# Tuning a minibinder against PhnA

Our target was the PhnA protein from Bifidobacterium.

Target sequence: MPRTDHNHNEIHTRIHHLCTLTPTLHEIATKRVNLAHSAASNTASAPTPINLTALDLLNQLEALARLLCASAKIDTTGHHDVRQLLATLDDDTICHTLAERRDTTHIIRLLDTAIRHATILTDPDPTKRYIGVCATCGYGLWIADTDTLPETIICSTCYQPNHTRTVIQAHQLMLRTAGTVDTAANLATLLKGCGYPARRKTISEWKRRGKLTAVGEQDGKPLYALADVLALLGADGTN

Starting binder sequence: MSELTQFILAENLKKMNPKQMAEVLIDLLEIIGGDPEIIKRFKEMAEKDPLEAVKATLEELKEHGQSYLYKRMMKYLEENS

Structure prediction before any mutation:
Amino acid sequence: MPRTDHNHNEIHTRIHHLCTLTPTLHEIATKRVNLAHSAASNTASAPTPINLTALDLLNQLEALARLLCASAKIDTTGHHDVRQLLATLDDDTICHTLAERRDTTHIIRLLDTAIRHATILTDPDPTKRYIGVCATCGYGLWIADTDTLPETIICSTCYQPNHTRTVIQAHQLMLRTAGTVDTAANLATLLKGCGYPARRKTISEWKRRGKLTAVGEQDGKPLYALADVLALLGADGTN
Amino acid sequence: MSELTQFILAENLKKMNPKQMAEVLIDLLEIIGGDPEIIKRFKEMAEKDPLEAVKATLEELKEHGQSYLYKRMMKYLEENS
Repeated sequence: MPRTDHNHNEIHTRIHHLCTLTPTLHEIATKRVNLAHSAASNTASAPTPINLTALDLLNQLEALARLLCASAKIDTTGHHDVRQLLATLDDDTICHTLAERRDTTHIIRLLDTAIRHATILTDPDPTKRYIGVCATCGYGLWIADTDTLPETIICSTCYQPNHTRTVIQAHQLMLRTAGTVDTAANLATLLKGCGYPARRKTISEWKRRGKLTAVGEQDGKPLYALADVLALLGADGTN
Repeated sequence: MSELTQFILAENLKKMNPKQMAEVLIDLLEIIGGDPEIIKRFKEMAEKDPLEAVKATLEELKEHGQSYLYKRMMKYLEENS
């Protein structure tokens, strides 16, 4: 049975590490990626662009941080930024509270996996193409930049096989379910940074034609689901 | 999927009604290579009894290595019954 002092240190160190990685993840999420054009025009088997993968990881970190705050009985009302949530958790007393939980070993594993994902995305190998994460160990799946997309990738860390299409499609499912919403202008900015040909005018036109429905409103501006916009970009909007 | 991804999917699913949960879980089962005949049966079940389809699909996903998702969702469903 691990000691609370050991688990406290393991939790605190990992939360602090995530705090140091999130600014770089934000930079990657906003960068332009040429592969986004292929994903927008191709089948469901095209890899998720790395900037959308970074956005998805930031959403995952927020959900994890909110769970950890709730587990420590911290009120997160008014906290909308993953950096603020992680900074709140980056506290000796709070990490001690988490270390006393019965599920503390699971918390440590989730944090460790999150760090592995963030490290993969924040320190990429420039000679290789990122495909996704190994379903078994959570380490990155990389292939030579000049290679065609193989059907199976053997994880170089744990040696378990990963079906490439499954990895890609699971990531796409996560994006569809994440619940990200924003104005047409903000979504257009995000998607333009990803290399998609999405403009505010295009999103507004989809609403006008009835292809896209607003899911909310903020300050008199309609809010749209990122998942709905991505579906229209990927499906060419005709279906 | 990794344990982190399974955790996040569970949190997203908790925001959905049972029909939406069933659709997402059945899609996942198809993505990871579930038996097409089982998938067809679960899609038909989801139209009639979405909560039963959610539970049945979670049992099948457990057999396809999604044990953490199964545990999180079954606990949630039991506590909110």

Every structure and every change in binding described here was predicted by computation, and none was measured.

## 1. Phe7Tyr

We began in the binder's first helix with Phe7Tyr, where the phenylalanine had rested against the target's Ala63, Leu64, Leu67 and Leu110.

With tyrosine installed, the binder was predicted to prove equivalent, so the starting design remained our parent sequence, the one to beat. Tyr7 kept Leu110 and hydrogen-bonded to target His106, but left the other three residues. Perhaps the polar gain offset the hydrophobic loss.

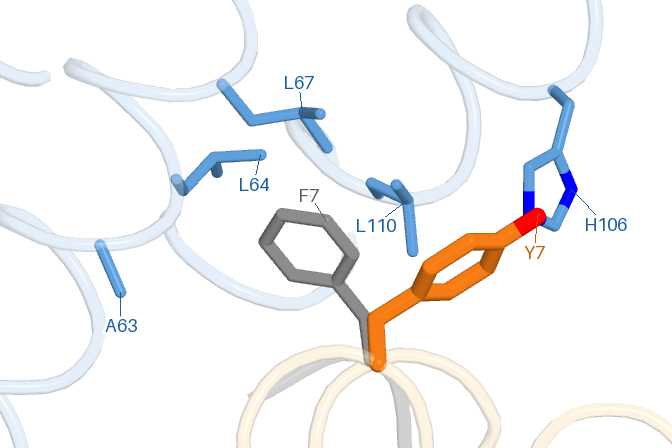
Phe7Tyr, with the old side chain gray, the new one orange, and target Ala63, Leu64, Leu67, His106 and Leu110 blue. Dashes in these pictures mark polar contacts in a single prediction; some don't hold up in repeat predictions, and the text doesn't count them.

## 2. Ile32Gln

In the binder's second helix, Ile32Gln replaced a side chain that only grazed target Thr166.

In predicted binding, this variant matched the parent sequence, and it was not kept. Glutamine grazed Thr166 too, suggesting that the position did not require a hydrophobic residue.

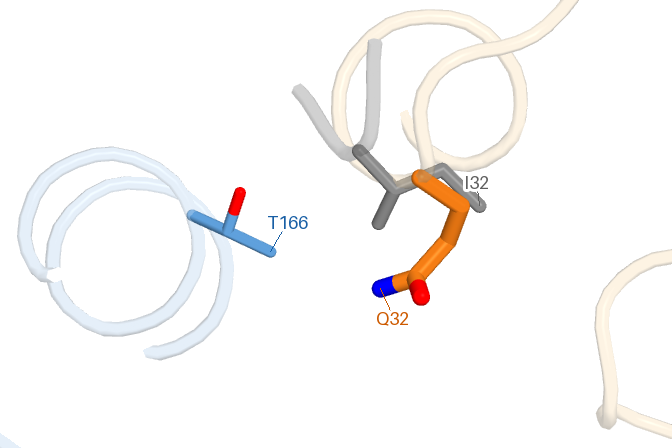
Ile32Gln beside target Thr166.

## 3. Ser2Asn

Ser2Asn changed a loop residue at the binder's amino terminus, where serine had merely brushed target Thr113, His117 and Ala135.

With asparagine in place, the modelled binder plausibly bound better, and it became the parent sequence. Asn2 hydrogen-bonded to the backbone of target Cys134, paired backbone to backbone with Ala135, and lay against Gly138. The binder's Glu3 and Tyr68 also gained hydrogen bonds to target His106. The longer amide probably helped seat this end of the chain.

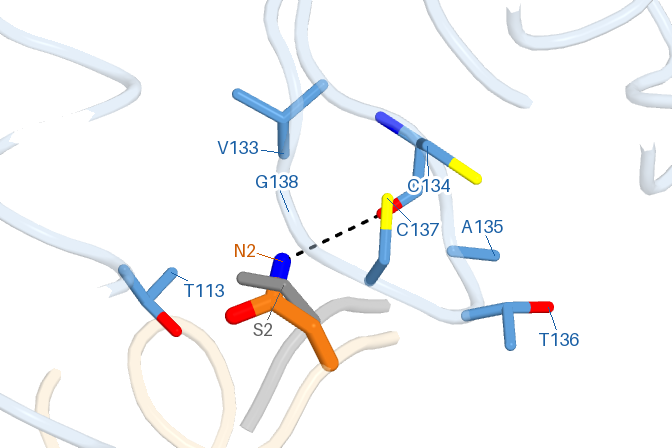
Ser2Asn with target Thr113 and the stretch from Val133 to Gly138.

## 4. Tyr68His

Over in the binder's fifth helix, Tyr68His replaced a ring that leaned on target His106 and hydrogen-bonded to it.

Relative to the parent sequence, the substitution strengthened the predicted association and was carried forward. Yet His68 had no lasting contact with the target. Instead, the first helix's contacts shifted: Glu3 and Phe7 settled against target Leu110, and Ile8 took over target Ala63 from Phe7. The smaller ring may have let that helix sit better.

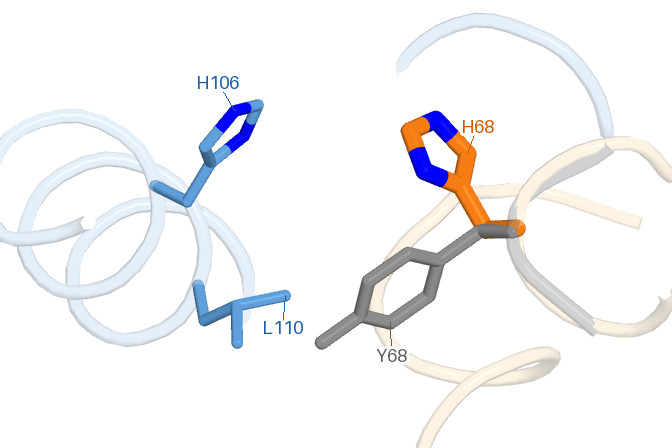
Tyr68His near target His106 and Leu110.

## 5. Val24Leu

Val24Leu lengthened a side chain in the binder's second helix that touched target Leu173 and Thr177.

With leucine installed, the binder was expected to prove inferior, and the parent sequence stood. Leu24 kept Thr177 but lost Leu173. Both side chains were hydrophobic, so the likely difference was shape.

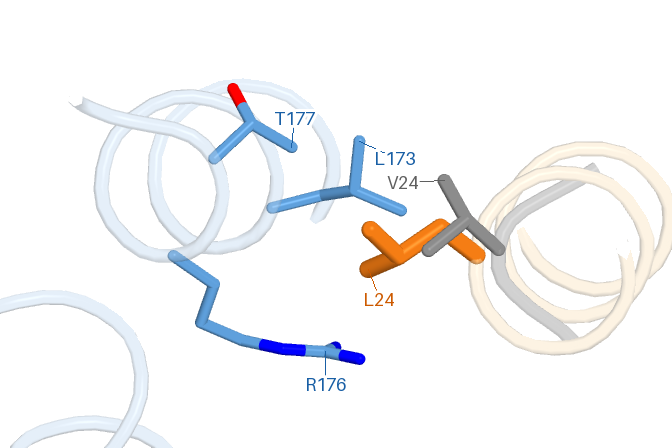
Val24Leu with target Leu173, Arg176 and Thr177.

## 6. Leu28Asn

One turn along, Leu28Asn changed another binder residue resting on target Leu173.

This variant underperformed the parent sequence by a wide predicted margin and was dropped. Asn28 still reached Leu173, while binder Ile8 lost target Ala63. Pressing an amide against a leucine probably cost it bonds to water and offered none in return.

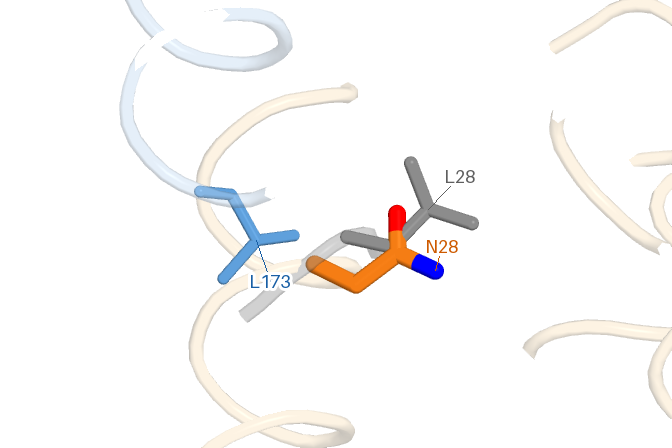
Leu28Asn beside target Leu173.

## 7. Asn2Ser

Asn2Ser restored the binder's original residue. In the current parent sequence, Asn2 shared a backbone hydrogen bond with target Ala135 and lay against Gly138.

With serine back, the modelled binder plausibly bound worse, so asparagine stayed. The backbone bond survived but the Gly138 contact went, suggesting, as in step 3, that serine was too short.

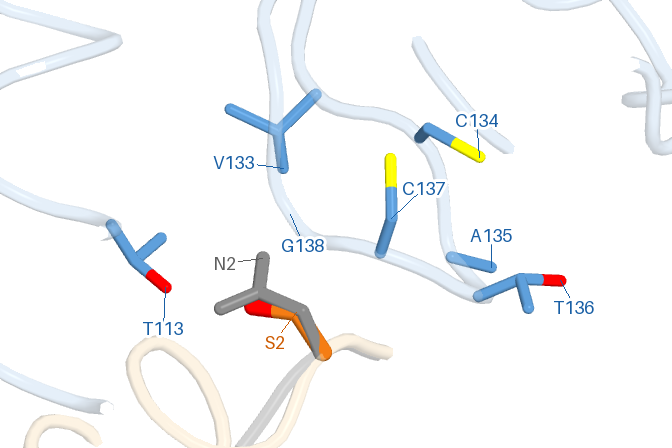
Asn2Ser with target Thr113 and Val133 through Gly138.

## 8. Asn2Thr and Leu4Ile

This step paired Asn2Thr with Leu4Ile. Asn2 had held target Ala135 and Gly138, while Leu4, in the first helix, nestled among target Leu110, Thr113 and Ala114.

Relative to the parent sequence, the pair greatly weakened the predicted association and was discarded. Thr2 touched only target Cys137, Ile4 kept only Leu110, and binder Ile31 lost its backbone hydrogen bond to target Thr166. Branching close to the backbone may have fitted poorly, though we could not apportion blame between the substitutions.

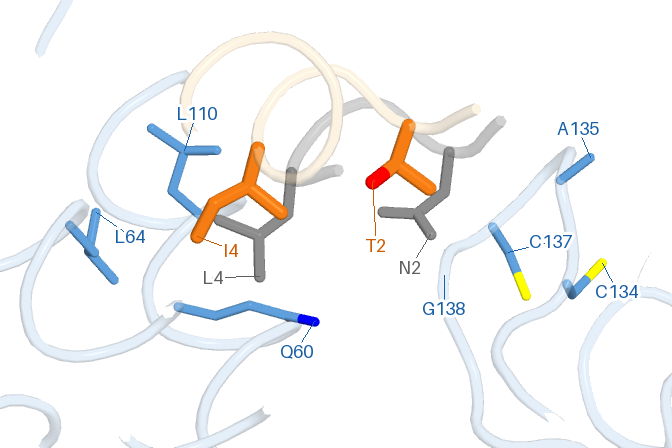
Asn2Thr and Leu4Ile amid target residues including Leu110, Ala135, Cys137 and Gly138.

## 9. Glu3Asp and Met16Lys

Next came Glu3Asp with Met16Lys. The first helix's Glu3 had formed a salt bridge with target Arg109, hydrogen-bonded to His106 and touched Leu110. Met16, in a binder loop, had rested on target Thr177.

With both installed, the binder was predicted to prove inferior, and neither was kept. Asp3 retained only the salt bridge, Lys16 scarcely reached Thr177, and binder Asn12 lost a hydrogen bond to that threonine. Shorter reach, the new charge, or both could have been responsible.

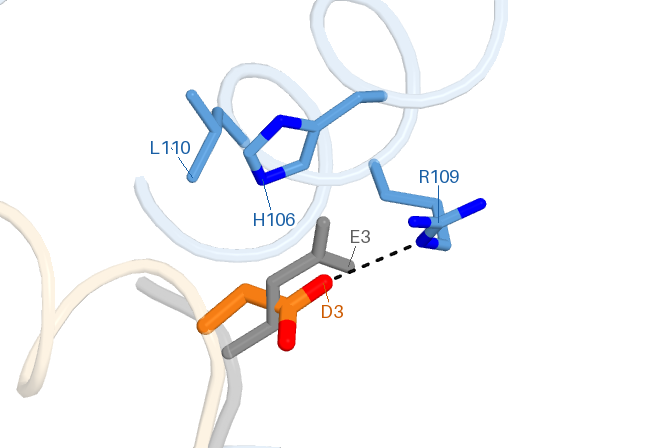
Glu3Asp with target His106, Arg109 and Leu110.

## 10. Ile32Ser

Ile32Ser took us back to the binder isoleucine that skimmed target Thr166.

In computed binding, it underperformed the parent sequence and was set aside. Ser32 made no stable target contact, and neighboring Ile31 lost its backbone bond to Thr166. Since glutamine had been tolerated, side-chain size may have mattered more than polarity.

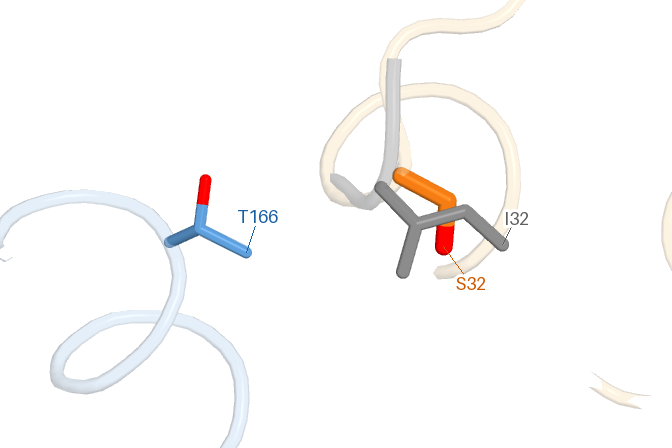
Ile32Ser near target Thr166.

## 11. Met16Leu

Met16Leu changed only the binder's loop methionine, which lay on target Thr177.

With leucine in place, the modelled binder plausibly bound worse, so methionine stayed. Leu16 lost touch with the target, although binder Asn2 regained its bond to target Cys134. Methionine probably offered both reach and hydrophobicity, a combination neither leucine nor lysine matched.

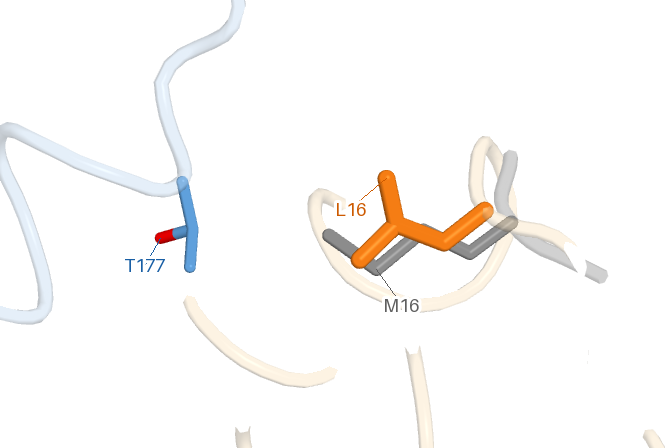
Met16Leu near target Thr177.

## 12. Glu11Val

In the binder's first helix, Glu11Val replaced a glutamate lying against target Leu67.

Relative to the parent sequence, it weakened the predicted association and went no further. Val11 touched target Ala63 instead, while binder Ile8 lost that same alanine. Valine may have been too short for Leu67, and less comfortable in a helix.

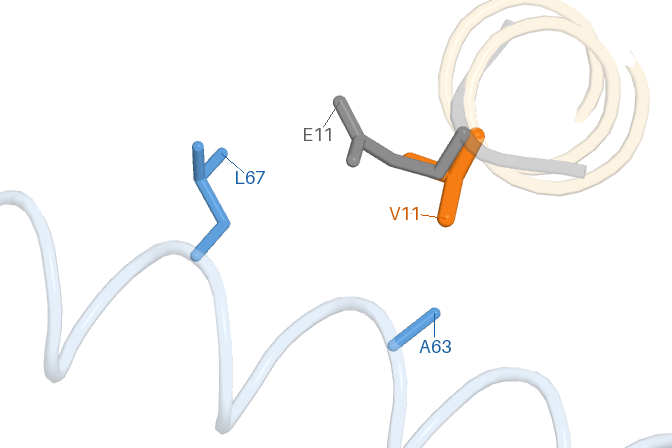
Glu11Val with target Ala63 and Leu67.

## 13. Ile31Asn

Ile31Asn altered a second-helix residue that contacted target Thr166, Gln169 and Leu173, and whose backbone hydrogen-bonded to Thr166.

With asparagine installed, the binder was predicted to prove far inferior, and isoleucine stayed. Asn31 kept the backbone bond and Gln169, but its packing against Thr166 and Leu173 disappeared. As in step 6, a polar amide seemed a poor cover for Leu173.

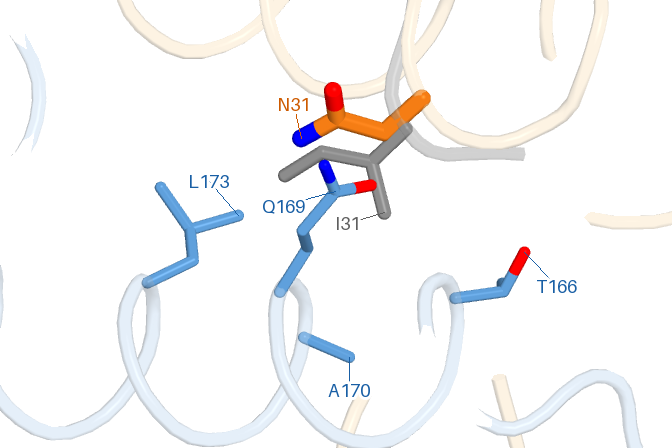
Ile31Asn with target Thr166, Gln169, Ala170 and Leu173.

## 14. Asn2Trp

Asn2Trp put a large ring where the binder's asparagine had met target Ala135 and Gly138.

The variant underperformed the parent sequence in the predictions and was dropped. Trp2 kept both partners and added target Gln60, Leu110, Thr113 and Cys137. But binder Glu3 lost target Arg109 and Leu110, and binder Leu4 lost Thr113. The ring apparently won its contacts at its neighbors' expense.

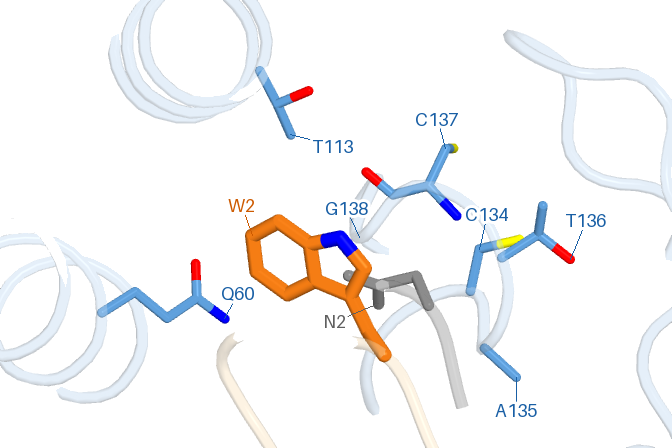
Asn2Trp with target Gln60, Thr113 and Cys134 through Gly138.

## 15. Glu3Leu

Glu3Leu made a hydrophobic residue of the binder glutamate that engaged target His106, Arg109 and Leu110.

With leucine in place, the modelled binder plausibly bound worse, and the parent sequence stood. Leu3 touched all three residues but formed neither the hydrogen bond nor the salt bridge. Packing alone apparently could not replace them.

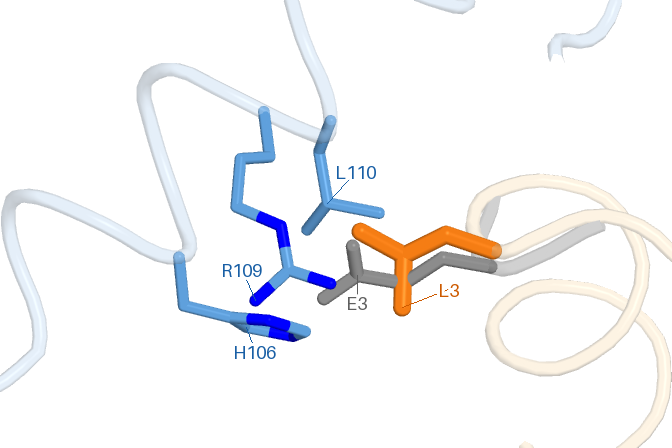
Glu3Leu with target His106, Arg109 and Leu110.

## 16. Glu3Pro

Glu3Pro replaced the same glutamate, with the same three target partners.

Relative to the parent sequence, it sharply weakened the predicted association and was rejected. Pro3 left all three and only brushed target Thr136, while binder Ile8 lost target Ala63 and Leu64. Proline probably cost so much because it offered neither aspartate's charge nor leucine's packing.

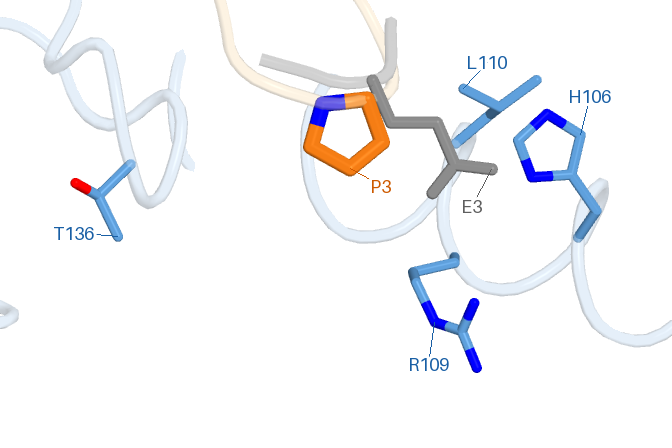
Glu3Pro with target His106, Arg109, Leu110 and Thr136.

## 17. Phe7Ile and Asn12Arg

This step combined Phe7Ile and Asn12Arg in the binder's first helix. Phe7 had rested on target Leu110, while Asn12 had touched and hydrogen-bonded to target Thr177.

With both installed, the binder was predicted to prove superior, and it became the parent sequence. Ile7 kept Leu110. Arg12 formed a salt bridge with target Asp56, hydrogen-bonded to Asn59, Thr177 and the Met174 backbone, and lay against Thr177 and Ala178. Binder Leu4 added target Leu64 and His117, and binder Asn2 traded target Gly138 for the Cys134 bond. Arginine's reach across two target helices was an appealing explanation, but neither substitution was tested alone.

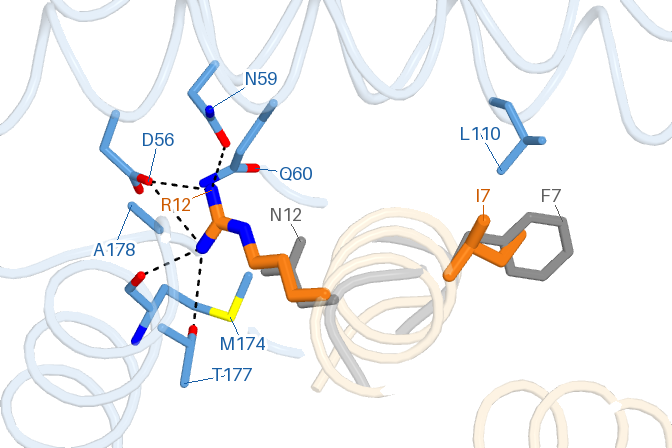
Asn12Arg and Phe7Ile with target Asp56, Asn59, Gln60, Leu110, Met174, Thr177 and Ala178.

## What the predictions favored

The best design carried Ser2Asn, Phe7Ile, Asn12Arg and Tyr68His, and was predicted to bind far better than the start.

Its sequence: MNELTQIILAERLKKMNPKQMAEVLIDLLEIIGGDPEIIKRFKEMAEKDPLEAVKATLEELKEHGQSHLYKRMMKYLEENS

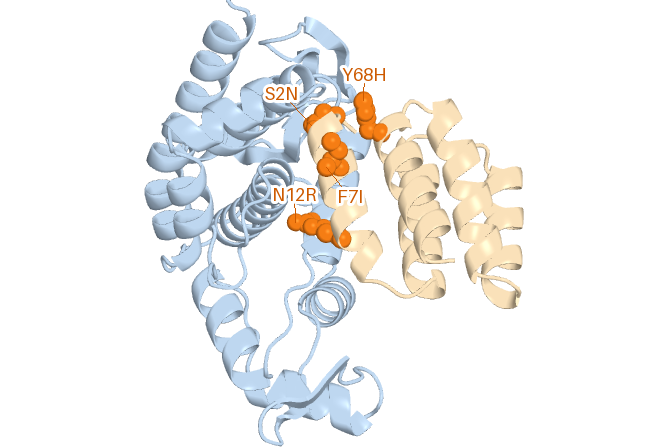
The final complex, with the target pale blue, the binder pale orange, and side chains that differ from the start as orange spheres.

So what did this target want? The predictions favored well-fitted hydrophobic side chains on two patches. Binder Leu4 and Ile7 covered target Leu110, while binder Ile8, Leu9, Met16, Val24, Leu28 and Ile31 covered the surface around target Leu173, Met174 and Thr177.

Around those patches, they favored polar residues with enough reach: Asn2 at the backbone of target Cys134 and Ala135, Glu3 at target His106 and Arg109, Glu11 along target Leu67, and Arg12, introduced together with Ile7, at target Asp56. Binder Asp27 paired with target Arg176 but was never varied. At binder position 68, histidine was preferred to tyrosine despite losing direct contact.

The predictions argued against asparagine facing target Leu173, proline at binder position 3, and the pairing of Thr2 with Ile4. Less strongly, they disfavored leucine at binder positions 16 and 24, serine at 32, and a bulky residue at position 2 that displaced its neighbors' contacts.